The target is a phage tail assembly chaperone-like domain-containing protein from Sphingosinicella ginsenosidimutans, possibly one domain of it: MLARVDDEGAIVEDLALLWTALRARRDGLLYVTDGTQAMDRPEEYRAAWASYRQALRDLPDEGGDPRAIDWPVPPDVDELARMQAGFSSAAGGVA

The starting nanobody, numbered sequentially like the target: QVQLQESGGGLVQAGGSLRLSCAASGGISSNFVLAWFRQAPGKAREFAAGIATRSGSTDYEDSVKGRFTISRDNAKNTMYLQMNSLKPEDTAVYYCAATEISFDEGGKPSIEDEYWGKGTQVTVSS

Here is the predicted structure of the unmutated complex.
Amino acid sequence: MLARVDDEGAIVEDLALLWTALRARRDGLLYVTDGTQAMDRPEEYRAAWASYRQALRDLPDEGGDPRAIDWPVPPDVDELARMQAGFSSAAGGVA
Amino acid sequence: QVQLQESGGGLVQAGGSLRLSCAASGGISSNFVLAWFRQAPGKAREFAAGIATRSGSTDYEDSVKGRFTISRDNAKNTMYLQMNSLKPEDTAVYYCAATEISFDEGGKPSIEDEYWGKGTQVTVSS
Repeated sequence: MLARVDDEGAIVEDLALLWTALRARRDGLLYVTDGTQAMDRPEEYRAAWASYRQALRDLPDEGGDPRAIDWPVPPDVDELARMQAGFSSAAGGVA
Repeated sequence: QVQLQESGGGLVQAGGSLRLSCAASGGISSNFVLAWFRQAPGKAREFAAGIATRSGSTDYEDSVKGRFTISRDNAKNTMYLQMNSLKPEDTAVYYCAATEISFDEGGKPSIEDEYWGKGTQVTVSS
């Protein structure tokens, strides 16, 4: 029992661990969606995914409460899931 | 259940190097964050370095960035902390931790389980 608690009752050490997990998830989502930016994709498709990817880059990644992050909604949830599944089976997943 | 055992601590001169090991017994799954925390005399325990087991992504406290490297050997179920260019300010008990973290459908993370080692002393003499 070595945890320190802030004024709202959150364990301070847990926040650091949650930020590590959050950053890993964000970076994994960026990585698995890199292919959506290929120049042979239709411009409208690339733009929709670029907007999602920018929203991921704009997420807070320190300070405050990682549990209060508003994650962006991808342009196509099923396509994202397929991209994540492909990466997970090949490399042990990032998201 | 996960049990953690640190080793590799000791006395070293400033500028020197040490490598800490954290051997895990039990199931470390892909949804864990493994980490090193440290506690200097009279201070609160603080995060030093972490590694997400799914991706291998790493994170470091600013004061150790560039000097410490966290790594993992999945085959041996062991985490390491390579500590270079050690300073007297790095003197602390170092703890390994394994924390199971899940994300809900909205992306909210939560801690499911948390395990800690007993710690290993690192002393850096000037």

All structures and effects on binding here are computed, and none has been tested experimentally.

Ser57Thr/Asp59Asn/Glu114Ile ranks higher than the start and becomes the running best. Ile114 replaces a negative charge near target Asp14 with a hydrophobic contact to Leu17, plausibly relieving repulsion. Asn59 trades a salt bridge with target Arg23 for hydrogen bonds to that residue and the Ala16 backbone, while Thr57 adds packing against Arg23.

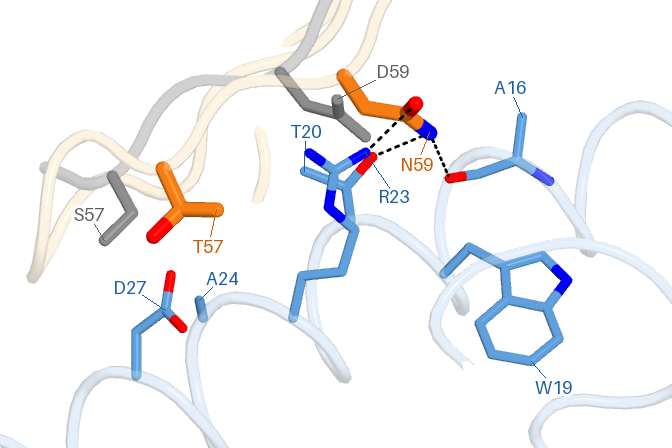
Asp59Asn and Ser57Thr near target Thr20 and Arg23, with old side chains gray, new ones orange and target residues blue. Throughout, dashed lines are the polar contacts of just the one model drawn; the text counts only contacts that most of the models share.

Ala52Phe/Asn59Met/Ser110Tyr scores far below the running best, and no reliable complex emerges. Methionine cannot reproduce Asn59's hydrogen bonds to target Thr20 and Arg23, and the two new rings may lack room.

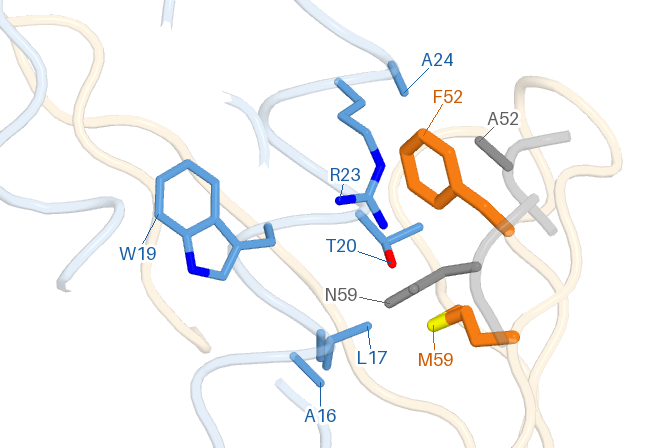
Asn59Met and Ala52Phe near target Thr20, Arg23 and Ala24.

Thr58Ile/Lys108Arg/Ile111Leu leaves computed binding about level and is not kept. Leu111 meets the same target residues as isoleucine, Asp14, Leu17 and Leu18, suggesting that either shape fits. Arg108 only grazes target Arg67, against which the lysine rests.

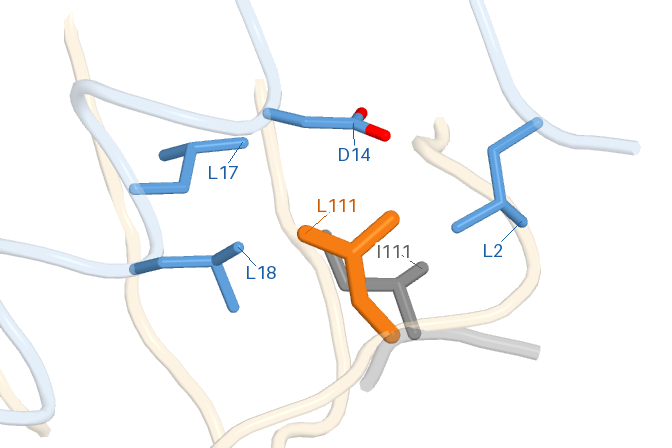
Ile111Leu beside target Asp14, Leu17 and Leu18.

Thr57Ile/Thr99Tyr/Gly107Arg is predicted to impair binding severely. The candidate has no dependable placement, so the cause is uncertain. Tyrosine may be too large where Thr99 meets target Leu17, as may arginine where Gly107 makes a backbone hydrogen bond to target Trp71.

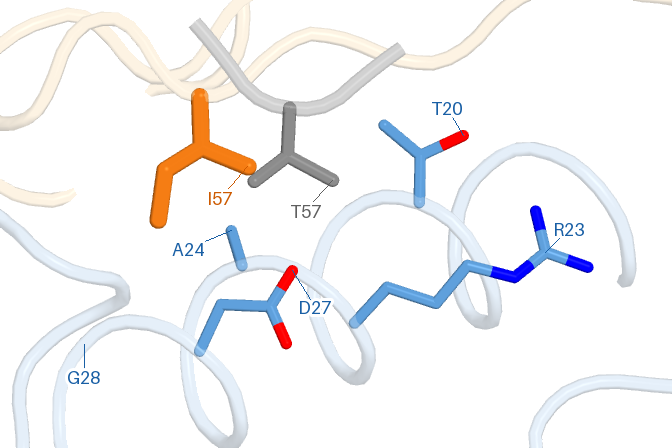
Thr57Ile near target Arg23 and Ala24.

With Thr57Gln/Ile101Tyr/Phe103Ile, computed binding goes down. Gln57 keeps threonine's partners, but in the binder's CDR3 loop Tyr101 loses target Leu17 and Leu18, and Ile103 loses target Ala21. Poorer coverage of this hydrophobic helix face may be responsible.

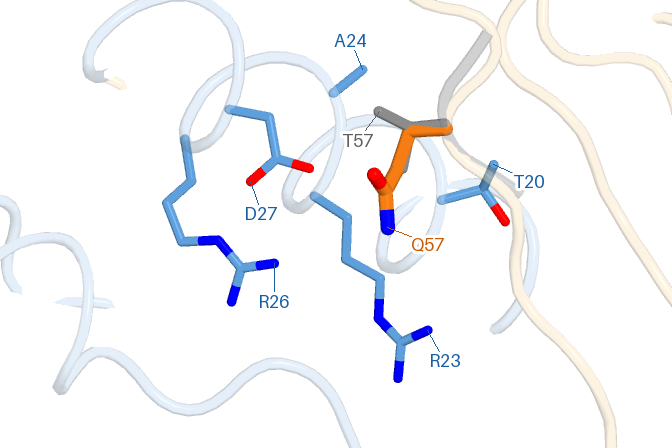
Thr57Gln near target Arg23, Ala24 and Asp27.

Gly50Ser/Arg54Lys/Asn59Ser ranks lower than the running best. Ser50 gains a hydrogen bond to target Thr20, and Lys54 reaches target Gly93. The shorter Ser59, however, loses packing on target Thr20 and the bond to the Ala16 backbone, which may outweigh those gains.

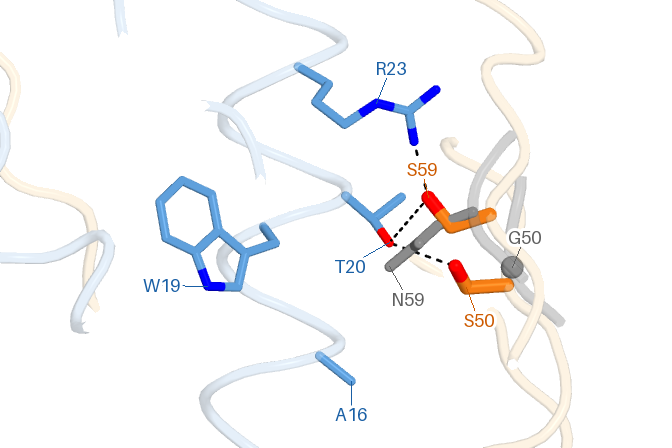
Asn59Ser and Gly50Ser near target Ala16, Thr20 and Arg23.

Ser55Thr/Gly106Tyr/Gly107Asn scores far above the running best and replaces it. Tyr106 lies against target Val73 and Val77 and takes over Gly107's backbone hydrogen bond to target Trp71. Asn107 hydrogen-bonds to target Arg25 and Gln84 and touches Leu29, while binder Lys108 gains bonds to the target backbone at Arg67 and Ile69. Thr55, like serine, only brushes target Ala24, so the gain probably comes from giving CDR3 a ring for the valines and an amide for the polar groups.

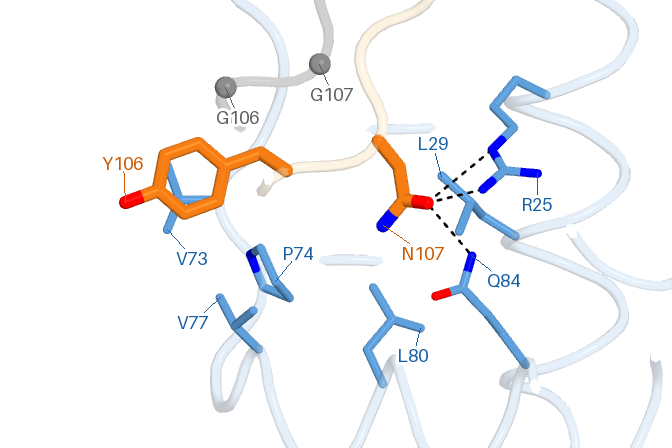
Gly107Asn and Gly106Tyr near target Arg25, Val73, Val77 and Gln84, with the old binder overlaid on the new pose.

Computed binding falls sharply with Ile51His/Thr99Val/Glu105Ile. Val99 still meets target Leu17, and positions 51 and 105 have little contact before or after. The binder shifts and its Arg45 loses a salt bridge to target Glu13, but the local contacts do not explain why.

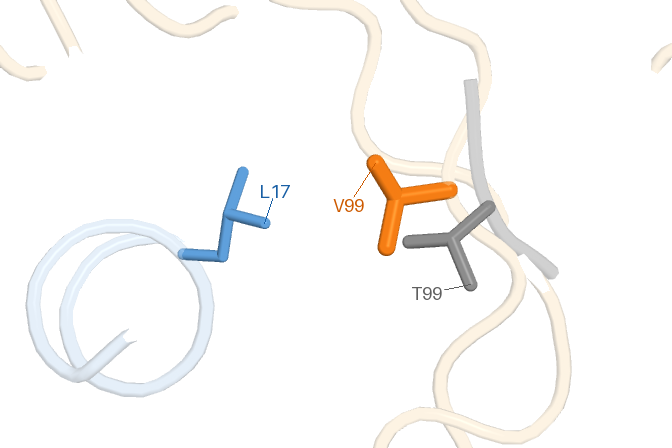
Thr99Val beside target Leu17, with the old binder overlaid on the new pose.

Gly50Glu/Thr58Ser/Ile111Tyr ranks far lower, with no trustworthy binding geometry. Glutamate may crowd a charge against target Thr20, and tyrosine may overfill Ile111's place beside target Leu17 and Leu18.

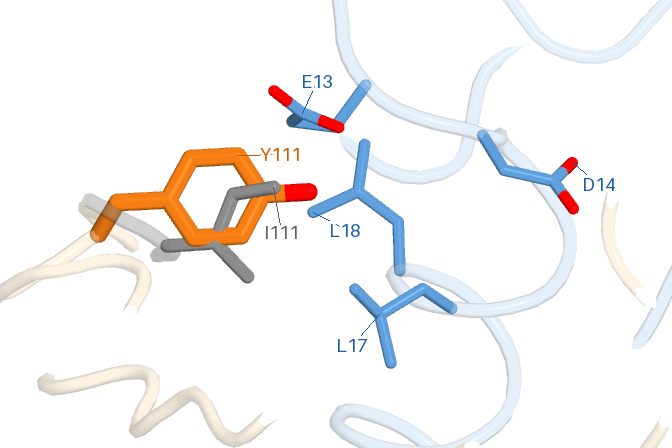
Ile111Tyr near target Asp14, Leu17 and Leu18.

Asn107Gly/Ile111Val/Ile114Asn is predicted to impair binding greatly. Gly107 recovers its backbone bond to target Trp71 but gives up those to Arg25 and Gln84. In the shifted complex, Val111 and Asn114 both leave target Leu17, so polar and hydrophobic contacts disappear together.

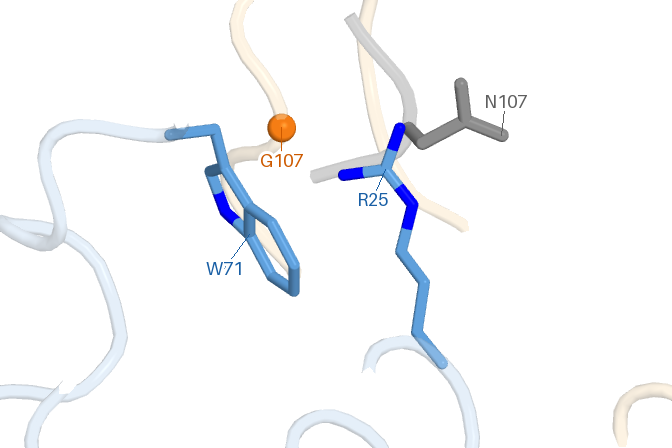
Asn107Gly near target Arg25 and Trp71, with the old binder overlaid on the new pose.

Ile51Asn/Arg54Gly/Asn59Ile scores far below the running best. Ile59 rests against target Trp19, Thr20 and Arg23 but lacks asparagine's hydrogen bonds. Removing Arg54 ends a close approach to the like-charged target Arg25, yet also releases the target's tail, Gly93 to Ala95. Either loss could matter.

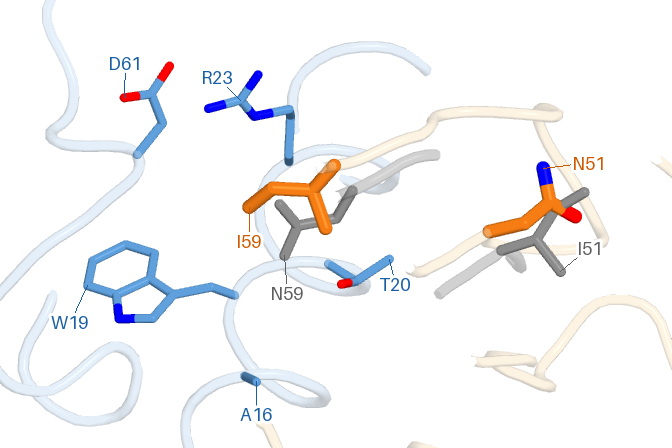
Asn59Ile and Ile51Asn near target Trp19, Thr20 and Arg23.

With Gly50Gln/Phe103Leu/Ser110Ala, computed binding drops steeply. Gln50 adds hydrogen bonds to target Thr20 and Arg23, and Leu103 keeps target Arg25. But the binder moves, and its Val33, Phe37 and Phe47 lose target Ala21, Glu13 and Ala16 respectively. Making room for glutamine may displace it.

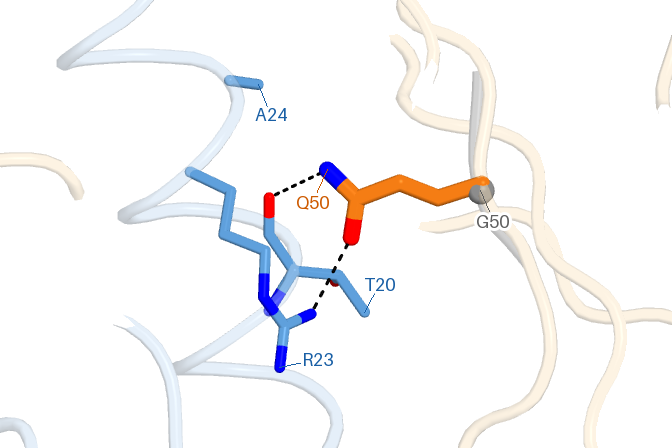
Gly50Gln near target Thr20 and Arg23, with the old binder overlaid on the new pose.

Asn31Pro/Gly50Ser/Thr99Gln ranks lower. Position 31 stays off the interface, Ser50 again bonds to target Thr20, and Gln99 retains target Leu17. The cost may lie in a shift that separates binder Tyr106 from target Trp71 and Val73.

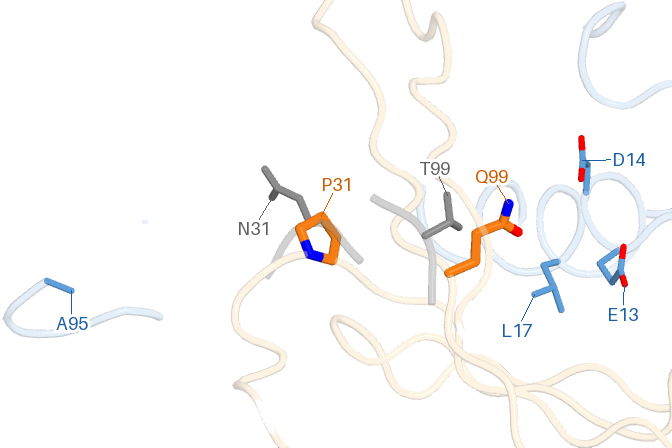
Thr99Gln and Asn31Pro with target Leu17 and Ala95.

Gly50Ile/Thr55Met/Ile114Leu is predicted to impair binding. Ile50 gains packing on target Ala16, Leu17 and Thr20, and Met55 on target Ala24, Asp27 and Gly28. These apparently fail to compensate as the binder repositions, leaving its Leu114 without a stable partner and breaking its Arg45 salt bridge.

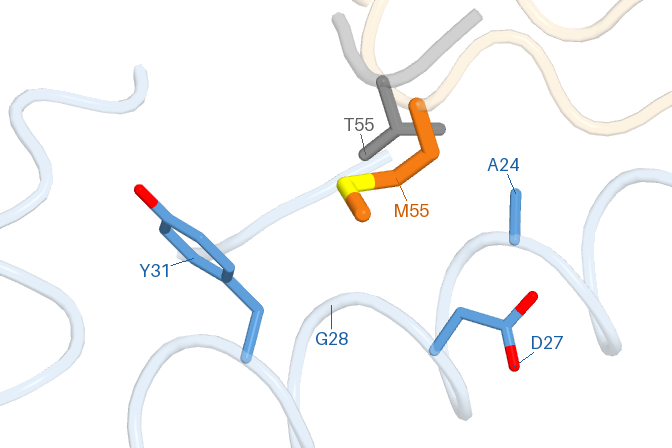
Thr55Met near target Ala24, Asp27 and Gly28.

Thr58Leu/Asn59Leu/Phe103Ser ranks far below the running best. Positions 58 and 59 both lose hydrogen bonds to target Arg23. Ser103 no longer reaches target Arg25, which also loses its bond to Asn107 as the binder shifts. Loosening the hold on both arginines probably contributes.

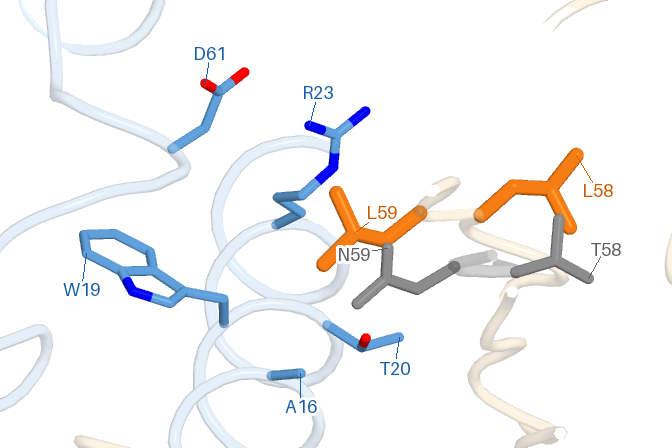
Asn59Leu and Thr58Leu near target Trp19, Thr20 and Arg23.

Computed binding goes down with Arg54Tyr/Phe103Trp/Tyr106Val. Trp103 covers more surface, adding target Ala21, Leu22 and Trp71. However, the binder moves, Tyr54 exchanges the target's tail for Phe87, and Val106 keeps none of tyrosine's contacts. These losses seem to outweigh the larger ring's reach.

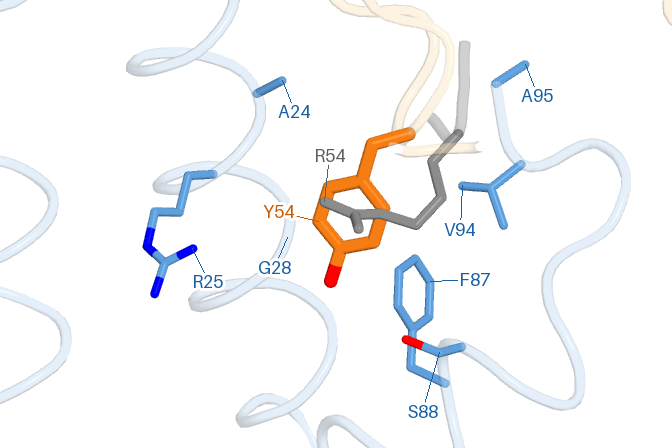
Arg54Tyr near target Arg25, Phe87 and Val94.

Thr58Val/Thr99Leu/Tyr106Pro scores far lower and cannot be placed reliably on the target. Proline removes both the aromatic ring that covers target Val73 and Val77 and the backbone NH, and may also distort CDR3, though its effect is not isolated.

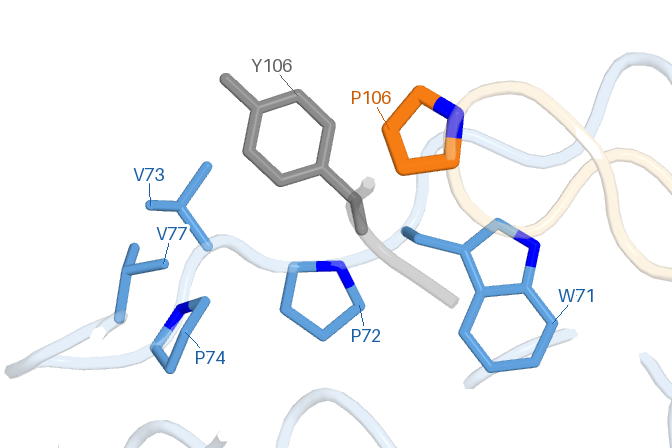
Tyr106Pro near target Trp71, Val73 and Val77.

Thr58Ile/Asn59Asp/Asn107Gly is predicted to impair binding strongly. Asp59 restores the salt bridge to target Arg23, but Ile58 loses its backbone bond there. Gly107 again forfeits target Arg25 and Gln84, and Tyr106 of the shifted binder leaves target Trp71 and Val73, suggesting that Asn107 helps seat the loop.

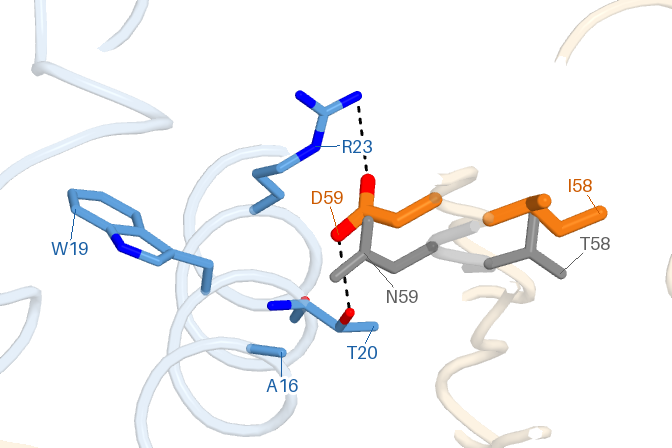
Asn59Asp and Thr58Ile near target Thr20 and Arg23.

The best design overall carries Ser55Thr/Ser57Thr/Asp59Asn/Gly106Tyr/Gly107Asn/Glu114Ile and ranks far higher than the start, with a confidently modeled interface: QVQLQESGGGLVQAGGSLRLSCAASGGISSNFVLAWFRQAPGKAREFAAGIATRTGTTNYEDSVKGRFTISRDNAKNTMYLQMNSLKPEDTAVYYCAATEISFDEYNKPSIEDIYWGKGTQVTVSS

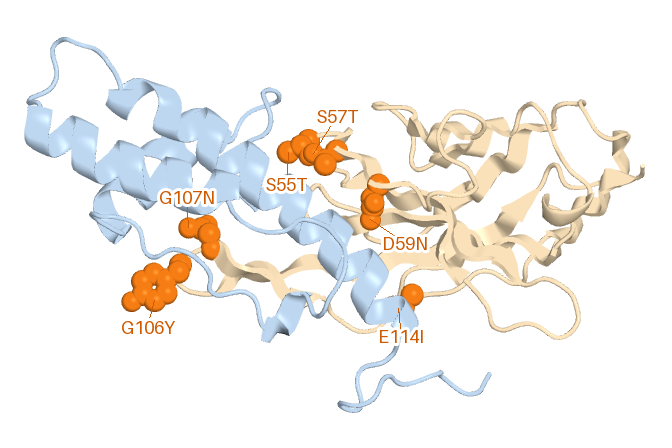
The final complex, with the target pale blue, the binder pale orange and side chains that differ from the start as orange spheres.

The predictions favor a binder that covers the target helix around Leu17, Leu18 and Ala21 with moderately sized hydrophobic side chains: Val33, Ile101, Ile114, and isoleucine or possibly leucine at 111. From the framework, Phe37 and Phe47 extend that coverage, and Arg45 pairs with target Glu13.

In CDR3, they favor an aromatic Tyr106 against target Val73 and Val77, an Asn107 amide bonding to target Arg25 and Gln84, and Phe103 resting on that arginine. In CDR2, they favor a polar Asn59 facing target Thr20 and Arg23, and a long Arg54 reaching the target's tail.

They disfavor any tested side chain in place of binder Gly50, replacements for Thr99, hydrophobic residues at 59, a negative charge at 114 and glycine at 107. Because the changes come in groups, each preference is an inference. Across these candidates, a new local contact does not rescue predicted binding when the established anchors are lost.